Researcher: The site on this DUF1850 domain-containing protein from Oceanospirillales mixes greasy side chains with charged ones across strands and loops. How can a minibinder cover the former while satisfying the latter?

The target sequence is: MLRNLLLLVCLSAPQVAANDYWLVINPDASALQKRIALHEGDGWCLHWQHSVAGFTVKDCFRIDAGRLLLESSHQPDFAAGLGHIEGRGVQVSDGRGGYWIRDINSPLPHNSMRLRVGSKEVNHRLVFDDLNKISLSEPFANQGIELYLQPRTEN

The starting binder is: MLTEEEQEVYEKQKKAVKEFAKESGLNNVEIELVNLKVEPEFSAGVFLIKTKKAVIKARVYGDPIDVLYMYDLPPDDIK

In silico complex, binder last:
């Protein structure tokens, strides 16, 4: 008597709603609001380039448990100590006149920050993990904006 | 103790910080310099904007100014 026992694996497709967010670009002087769809764990960097010296400064952010964190910062060596938050981060030289502060992980109150957007020469921009880029300077040069995180509900 | 050149950069940057704070709806602020670096081709400053409700970090780069941004400090980072 031979019995073949077939293990039946029931794959139910649990539809776990991912925690989703809008990164909102809200200009102070315009109704021209822009929203970028992101997911929990996504990150982006705010880049700008020094108009005279040409180096790029970067502040990088991450969504962690619905909180907007400042995760890391890259600055030129002459700015040593300027990005320092006591008790946060590990400083690593890039060997080329700049340094990173890694693992800052400072939560921004109200999931928001304010920026006076630089000129087109400064080229303020958001650079996302997938390397997609969104210019701030092109539409908002020399204007105040707010960047903030908002829960996203999809239908 | 600021040199004469540093004092001139500081005054320009502080004025810009004060103006951006006012544009952002902040009133009755105290502005404190945290750090200032002045080099032949660069300048950078870090300021604290103190209000009744928050301490805000402002970072300023350039002369003439290229970049100014600010964000509130979380309570754990206020000393």
């Amino acid at each position: 008597m031979l019995r073949n026992l077939l293990l039946l694996v029931c794959l139910s497709a649990p539809q776990v709603a991912a925690n989703d967010y809008w990164l909102v670009i809200n200009p102070d002087a315009s109704a021209l609001q822009k929203r970028i769809a992101l997911h929990e764990g996504d990150g982006w960097c705010l880049h700008w380039q020094h108009s005279v010296a040409g180096f790029t400064v970067k502040d990088c952010f991450r969504i962690d448990a619905g909180r907007l964190l400042l995760e890391s910062s890259h600055q030129p060596d002459f700015a040593a100590g300027l990005g320092h938050i006591e008790g946060r981060g590990v400083q690593v030289s890039d060997g080329r006149g700049g340094y990173w502060i890694r693992d800052i992980n400072s939560p921004l109150p109200h999931n928001s920050m304010r920026l006076r957007v630089g000129s087109k020469e400064v080229n303020h921009r958001l650079v996302f993990d997938d390397l997609n880029k969104i210019s701030l300077s092109e539409p908002f040069a020399n204007q105040g904006i707010e960047l903030y995180l908002q829960p996203r509900t999809e239908n | 103790m600021l040199t004469e050149e540093e004092q001139e950069v500081y005054e320009k940057q502080k004025k810009a910080v004060k103006e951006f704070a006012k544009e952002s709806g902040l009133n009755n602020v105290e502005i404190e310099l945290v750090n200032l670096k002045v080099e032949p081709e660069f300048s950078a400053g870090v300021f604290l904007i103190k209000t009744k409700k928050a301490v805000i970090k402002a970072r300023v780069y350039g002369d003439p100014i290229d970049v100014l941004y600010m964000y509130d400090l979380p309570p754990d980072d206020i000393k």

Modeller: All structures and binding effects here are predictions, not measurements, and may be mistaken. Each round modifies the reference, the best design so far, and its replacements carry forward only if they improve on it.

Researcher: Does binding survive F20N with Y71H intact?

Modeller: No, it is predicted to weaken. In the binder's first helix, F20 lies against target R114, L115 and R116, whereas the small, polar asparagine only grazes R116. On the fourth strand, H71 keeps the tyrosine's contacts with target L108 and M113. Lost helix packing is a plausible cause, though neither replacement is tested alone.

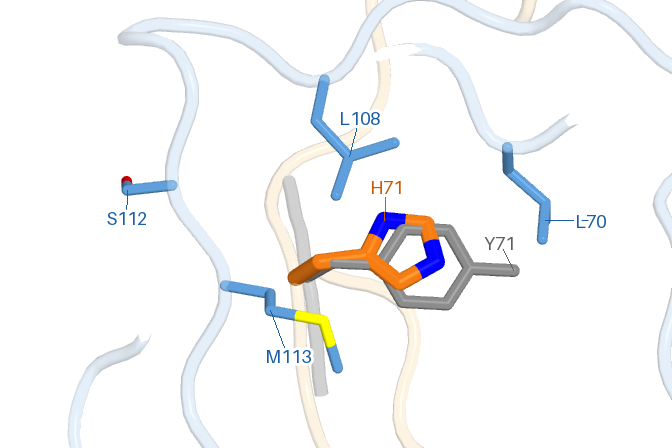
Y71H beside target L108 and M113, with the old side chain gray, the new one orange and target residues blue. Dashes in these pictures mark polar contacts in a single prediction; only those that persist from model to model count as bonds in the text.

Researcher: Does L68D favour binding or disfavour it?

Modeller: Disfavours it, in the prediction. L68, on the fourth strand, forms a backbone-to-backbone hydrogen bond with target R116. The aspartate variant cannot be placed reliably, but aspartate is a poor strand former and may unsettle that pairing.

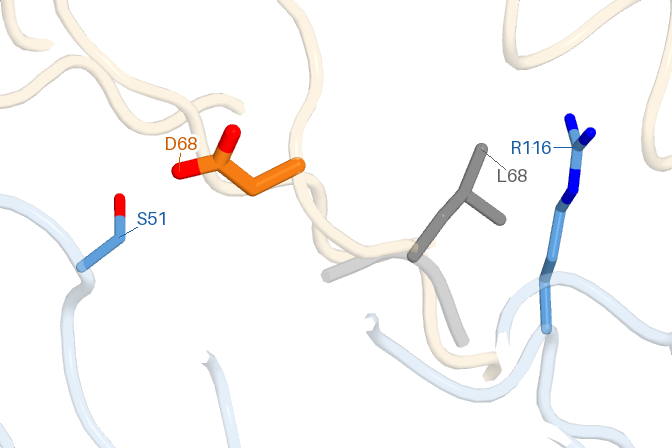
L68D laid onto the earlier pose, near target S51 and R116.

Researcher: Would the M70Q and Y71V variant be preferred over the reference?

Modeller: No, the reference is predicted to bind far better. Its M70 pairs with the backbone of target R114 and rests against that residue, while Y71 covers target L108 and M113. The variant has no dependable arrangement, so contacts cannot apportion the loss.

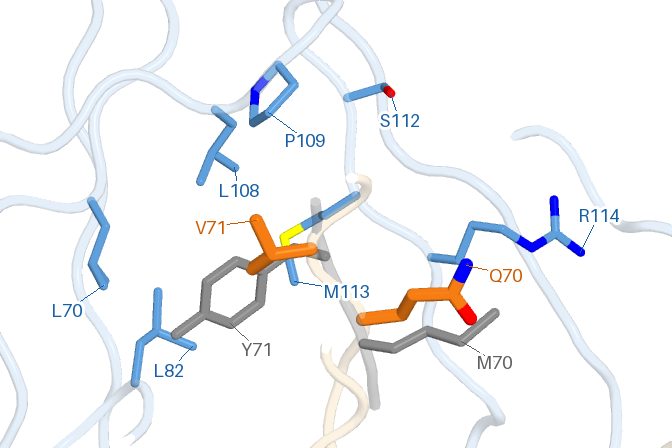
M70Q and Y71V with target L108, M113 and R114.

Researcher: Do N35M and V67S make this binder stickier?

Modeller: Yes, stickier as modelled, and both carry forward. On the fourth strand, V67 touches target W48 and H124; serine stays against W48 and hydrogen bonds to H124. On the first strand, N35 contacts target L82, while methionine only brushes G81 and L82. Binder F42 and A44 also gain contact with L82, and F20 with target G144. The new hydroxyl may help, but its effect is not isolated.

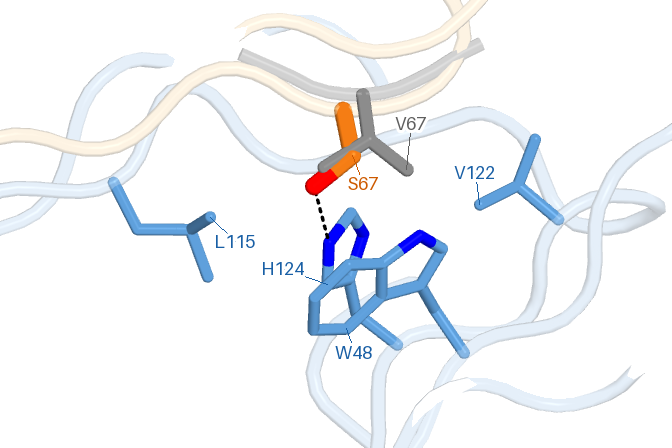
V67S beside target W48 and H124.

Researcher: Is D76E favourable or unfavourable for binding?

Modeller: Favourable, by prediction, so it joins the reference. D76, in a binder loop, has no lasting target contact. Glutamate forms a salt bridge with target R88, probably because its extra methylene brings the charge within reach.

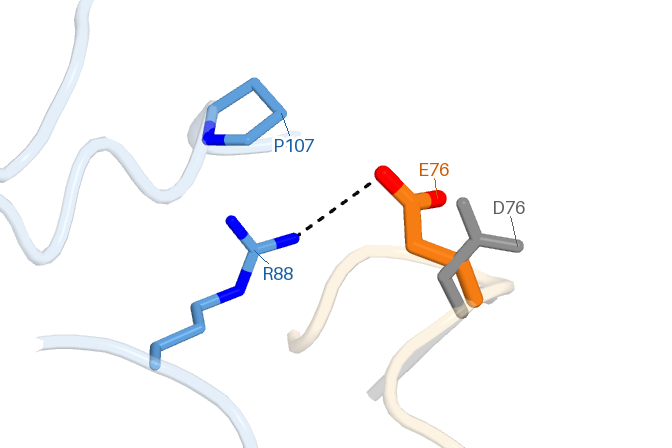
D76E with target R88 and P107.

Researcher: Does binding survive S67Q with Y69K intact?

Modeller: No, predicted binding weakens sharply. On the fourth strand, Y69 hydrogen bonds to target D59 and lies against M113 and L115. Lysine keeps those nonpolar neighbours, reaches W48 and forms a salt bridge with D59. Q67 hydrogen bonds to target W48 as well as H124. These contacts do not explain the loss; stripping water from a charge or crowding position 67 might.

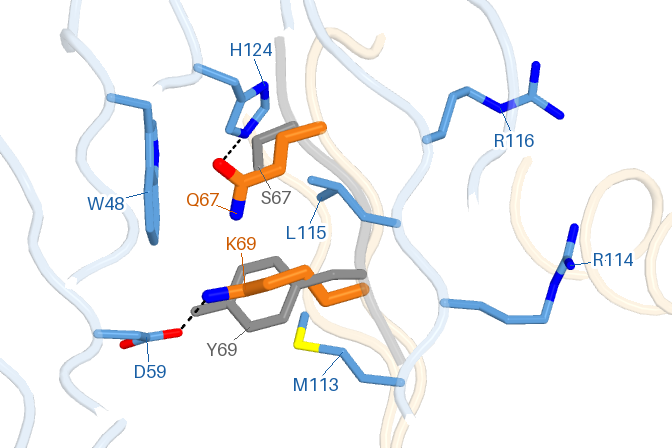
S67Q and Y69K among target W48, D59, M113 and H124.

Researcher: Do F20I and K57A favour binding or disfavour it?

Modeller: They strongly disfavour it in the model. Isoleucine reduces the broad packing of F20 to a glancing touch on target R116. On the third strand, alanine gives up K57's hydrogen bond to the target H84 backbone and scarcely reaches I85. Either loss could matter.

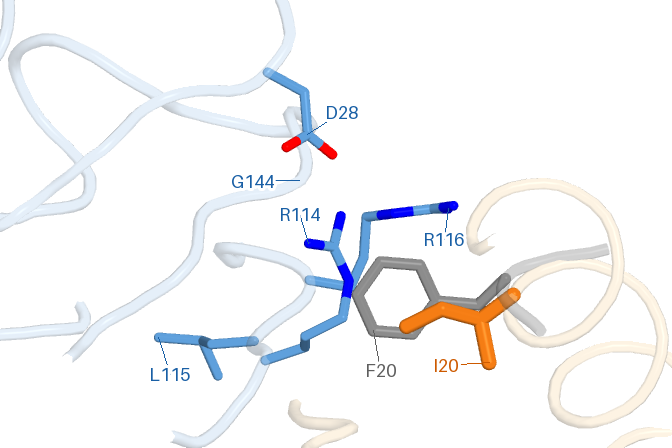
F20I near target R114, L115, R116 and G144.

Researcher: Would the L68I and Y69L variant be preferred over the reference?

Modeller: Yes, it is predicted to bind far better and becomes the reference. I68 keeps the backbone bond to target R116 and adds packing against it. L69 gives up the tyrosine's bond to target D59 but still meets M113 and L115. Branched isoleucine suits a strand, and leucine may fit that greasy patch without burying a polar group, though the gain belongs to the pair.

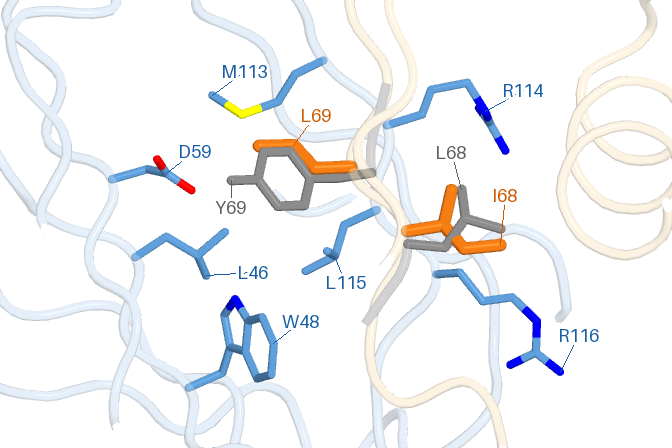
L68I and Y69L with target D59, M113, L115 and R116.

Researcher: Do D66M and I68L make the binder stickier?

Modeller: No, about equally sticky by computation. On the fourth strand, methionine trades D66's hydrogen bonds to target S51 for packing against W48 and H50. L68 retains the backbone bond to target R116 but loses the packing. This hints that L69 matters more in the previous gain, unless M66 is compensating.

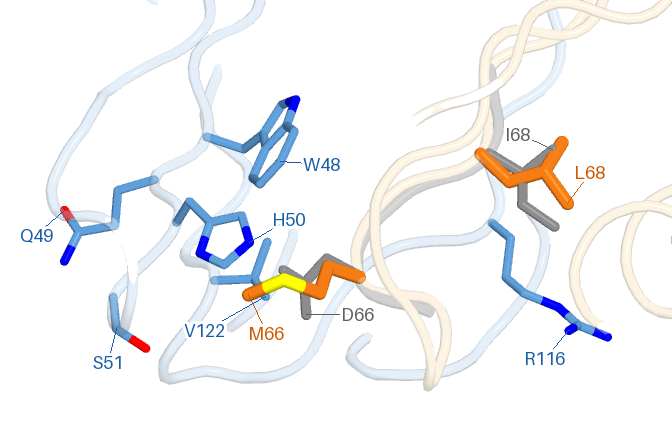
D66M and I68L near target W48, H50, S51 and R116.

Researcher: State whether S67Q with M70A is favourable or unfavourable.

Modeller: Very unfavourable, as predicted. Q67 touches target W48 and H124 but lacks serine's hydrogen bond. A70 keeps its backbone pairing with target R114 without the methionine's packing, and binder S24 loses its hydrogen bond to R114 too. Q67 appears in a large loss again, but again with a companion.

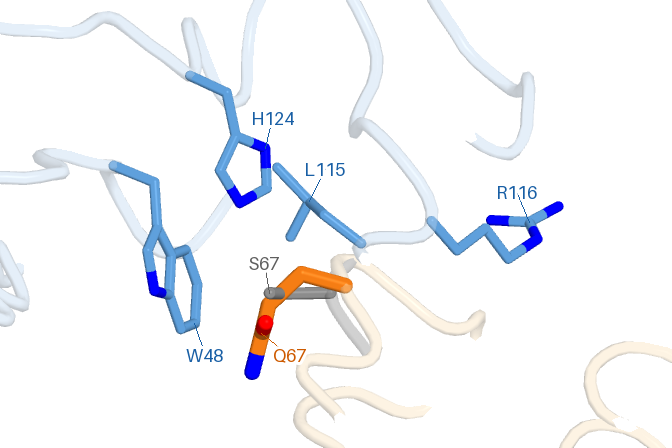
S67Q beside target W48 and H124.

Researcher: Does binding survive S24T with E41D intact?

Modeller: Yes, essentially intact in the prediction. In the helix, T24 still leans on target R114 without serine's hydrogen bond. In a loop, E41 rests on target V52, whereas the shorter aspartate only skims H50, V52 and A53. Neither original interaction seems essential.

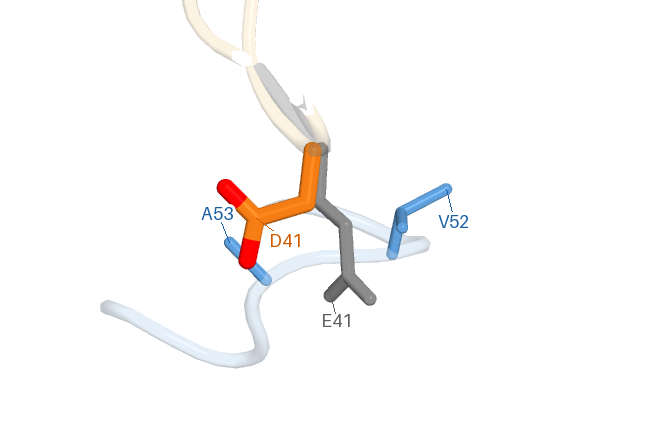
E41D near target V52 and A53.

Researcher: Do I68D and D77Y favour binding or disfavour it?

Modeller: They heavily disfavour predicted binding. The binder shifts, and neither new residue holds a steady contact. Position 68 loses its backbone pairing and packing with target R116, and loop position 77 loses its salt bridge to target R88. Aspartate may again be disturbing the strand, though the lost bridge could contribute.

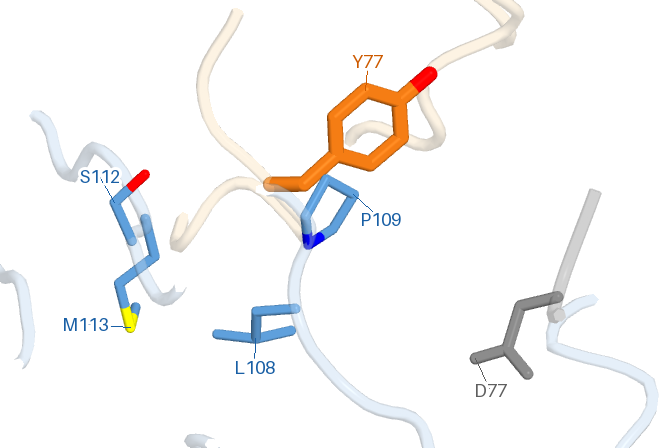
D77Y with the old binder laid onto the new pose, near target L108, P109 and M113.

Researcher: Would the F20K and D77Y variant be preferred over the reference?

Modeller: No, the reference is expected to bind far better. No trustworthy placement emerges, so the explanation is inference: lysine would put positive charge beside target R114 and R116, where F20 sits, while tyrosine removes a negative partner for target R88.

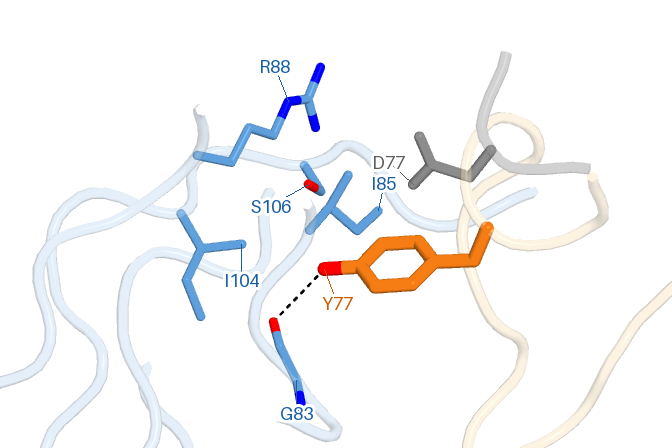
D77Y with target I85, R88 and S106.

Researcher: Does F42N make the binder stickier?

Modeller: No, modelled stickiness is about equal. On the second strand, F42 spreads over target H50, F55, F78, A79 and L82. Asparagine keeps only H50 and F78, while binder K37 gains contact with F78. The ring seems dispensable despite its broad footprint.

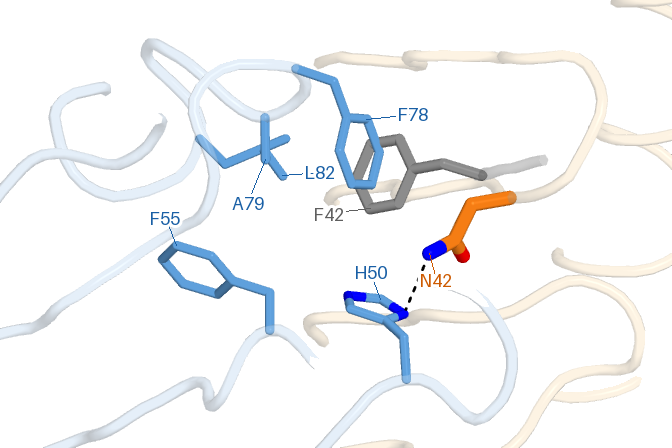
F42N among target H50, F55, F78 and L82.

Researcher: Is K37L with S67Y favourable or unfavourable?

Modeller: Unfavourable, according to the model. On the first strand, leucine extends K37's contact with target L82 to F78 and A79. Y67 reaches target L115 and hydrogen bonds to W48 instead of H124, while binder D66 loses its bonds to target S51. A bulky residue at 67 may disturb the local fit despite the added packing.

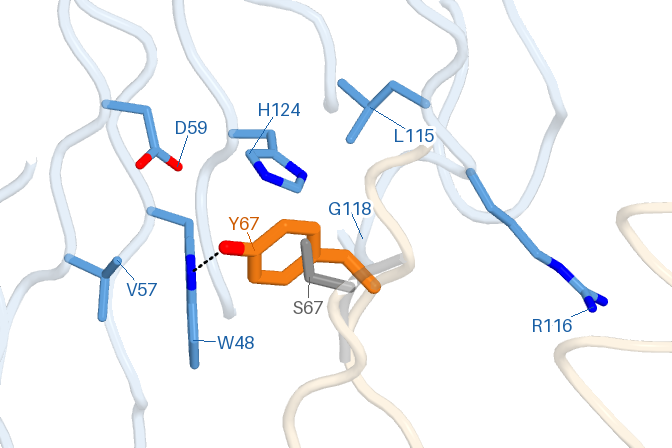
S67Y with target W48, L115 and H124.

Researcher: Does binding survive E41K with M70G intact?

Modeller: Yes, it is predicted to hold. K41 touches target A53 as well as V52. G70 loses methionine's packing on target R114 but keeps the backbone bond. That tolerance casts more suspicion on Q67 in the earlier round with M70A, although K41 could be masking a cost here.

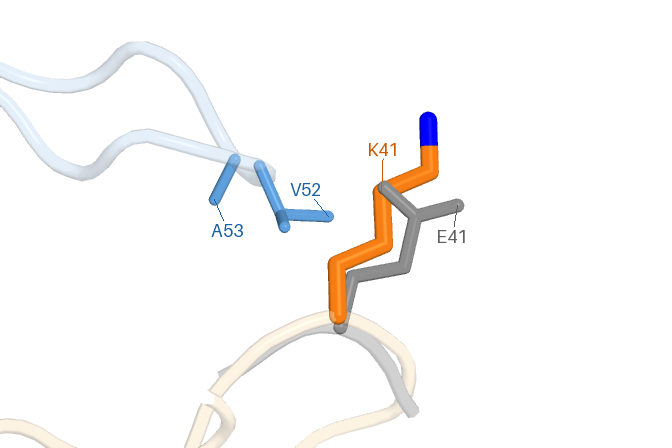
E41K beside target V52 and A53.

Researcher: Do M35N and Y61E favour binding or disfavour it?

Modeller: Neither, the prediction suggests. Position 35 meets target L82 either way. On the third strand, Y61 lies against target W48 and V57 and hydrogen bonds to Q75; glutamate keeps W48 and bonds to H50 instead. One polar partner may substitute for another.

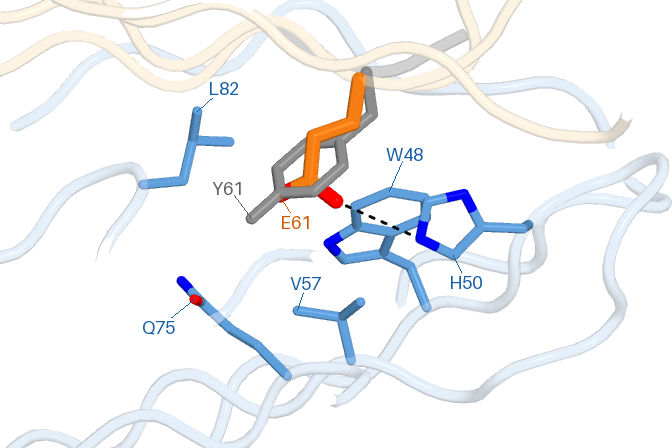
Y61E among target W48, H50, V57 and Q75.

Researcher: Would the L26Y and Y71R variant be preferred over the reference?

Modeller: No, neither is predicted to bind better. Loop position 26 makes no sustained target contact in either form. R71 preserves the tyrosine's packing on target L108 and M113, presumably through its hydrocarbon stem, and adds a hydrogen bond to S106 without evident benefit.

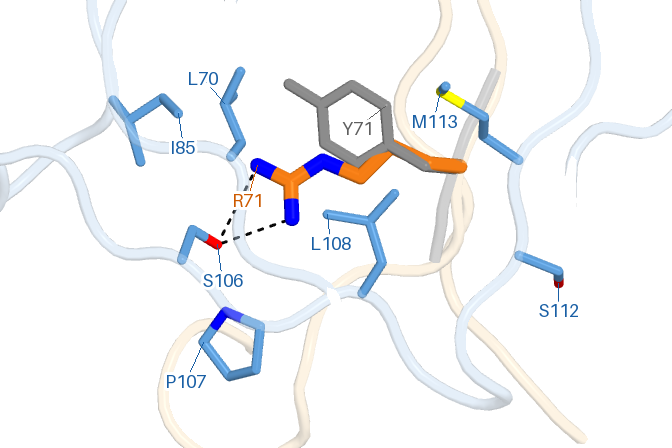
Y71R near target S106, L108 and M113.

Researcher: Do F42V and D66L make the binder stickier?

Modeller: No, about equally sticky as computed. V42 keeps target H50, F55 and F78 but loses A79 and L82. L66 exchanges the hydrogen bonds to target S51 for packing on W48 and H50, much as methionine does there. Gains and losses may balance.

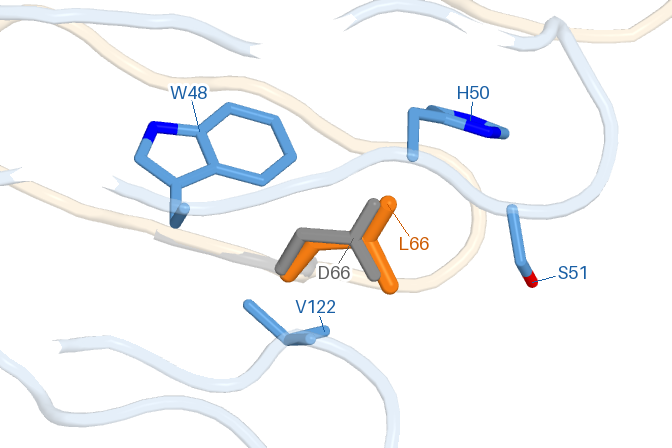
D66L with target W48, H50, S51 and V122.

Researcher: Which design comes out best overall?

Modeller: The one carrying N35M, V67S, L68I, Y69L and D76E. It is predicted to bind far better than the start, with a confidently modelled interface.

Its sequence is: MLTEEEQEVYEKQKKAVKEFAKESGLNNVEIELVMLKVEPEFSAGVFLIKTKKAVIKARVYGDPIDSILMYDLPPEDIK

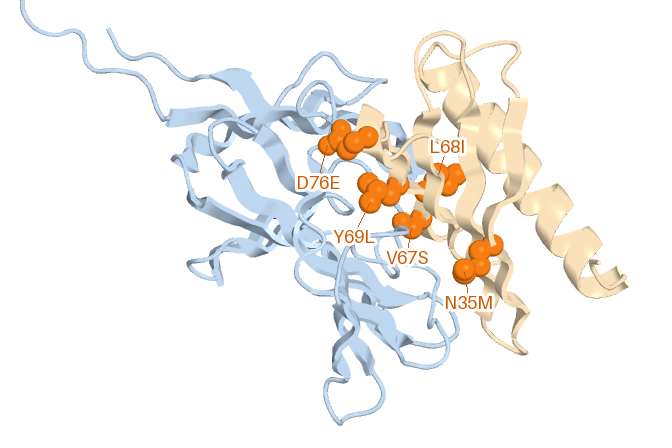
The whole final complex, with the target pale blue, the binder pale orange and side chains that differ from the start as orange spheres.

Researcher: What does this target want from a binder?

Modeller: The predictions favour a fourth strand whose backbone pairs with target R116 and R114 through positions 68 and 70. Along it, they favour a small serine at 67 for target H124, isoleucine or leucine at 68, and leucine at 69 against target M113 and L115. Around it, they favour aromatic F20 over target R114 to R116, and acidic E76 and D77 facing target R88. Binder positions 24, 35, 41, 42, 61 and 66 look more forgiving, and 71 accepts arginine as well as tyrosine.

They argue against aspartate at 68 and, less directly, against glutamine or tyrosine at 67, lysine at 69, tyrosine at 77 and removing the ring at 20. Most of this evidence comes from paired replacements, so individual preferences remain tentative, and extra contacts alone do not guarantee better predicted binding.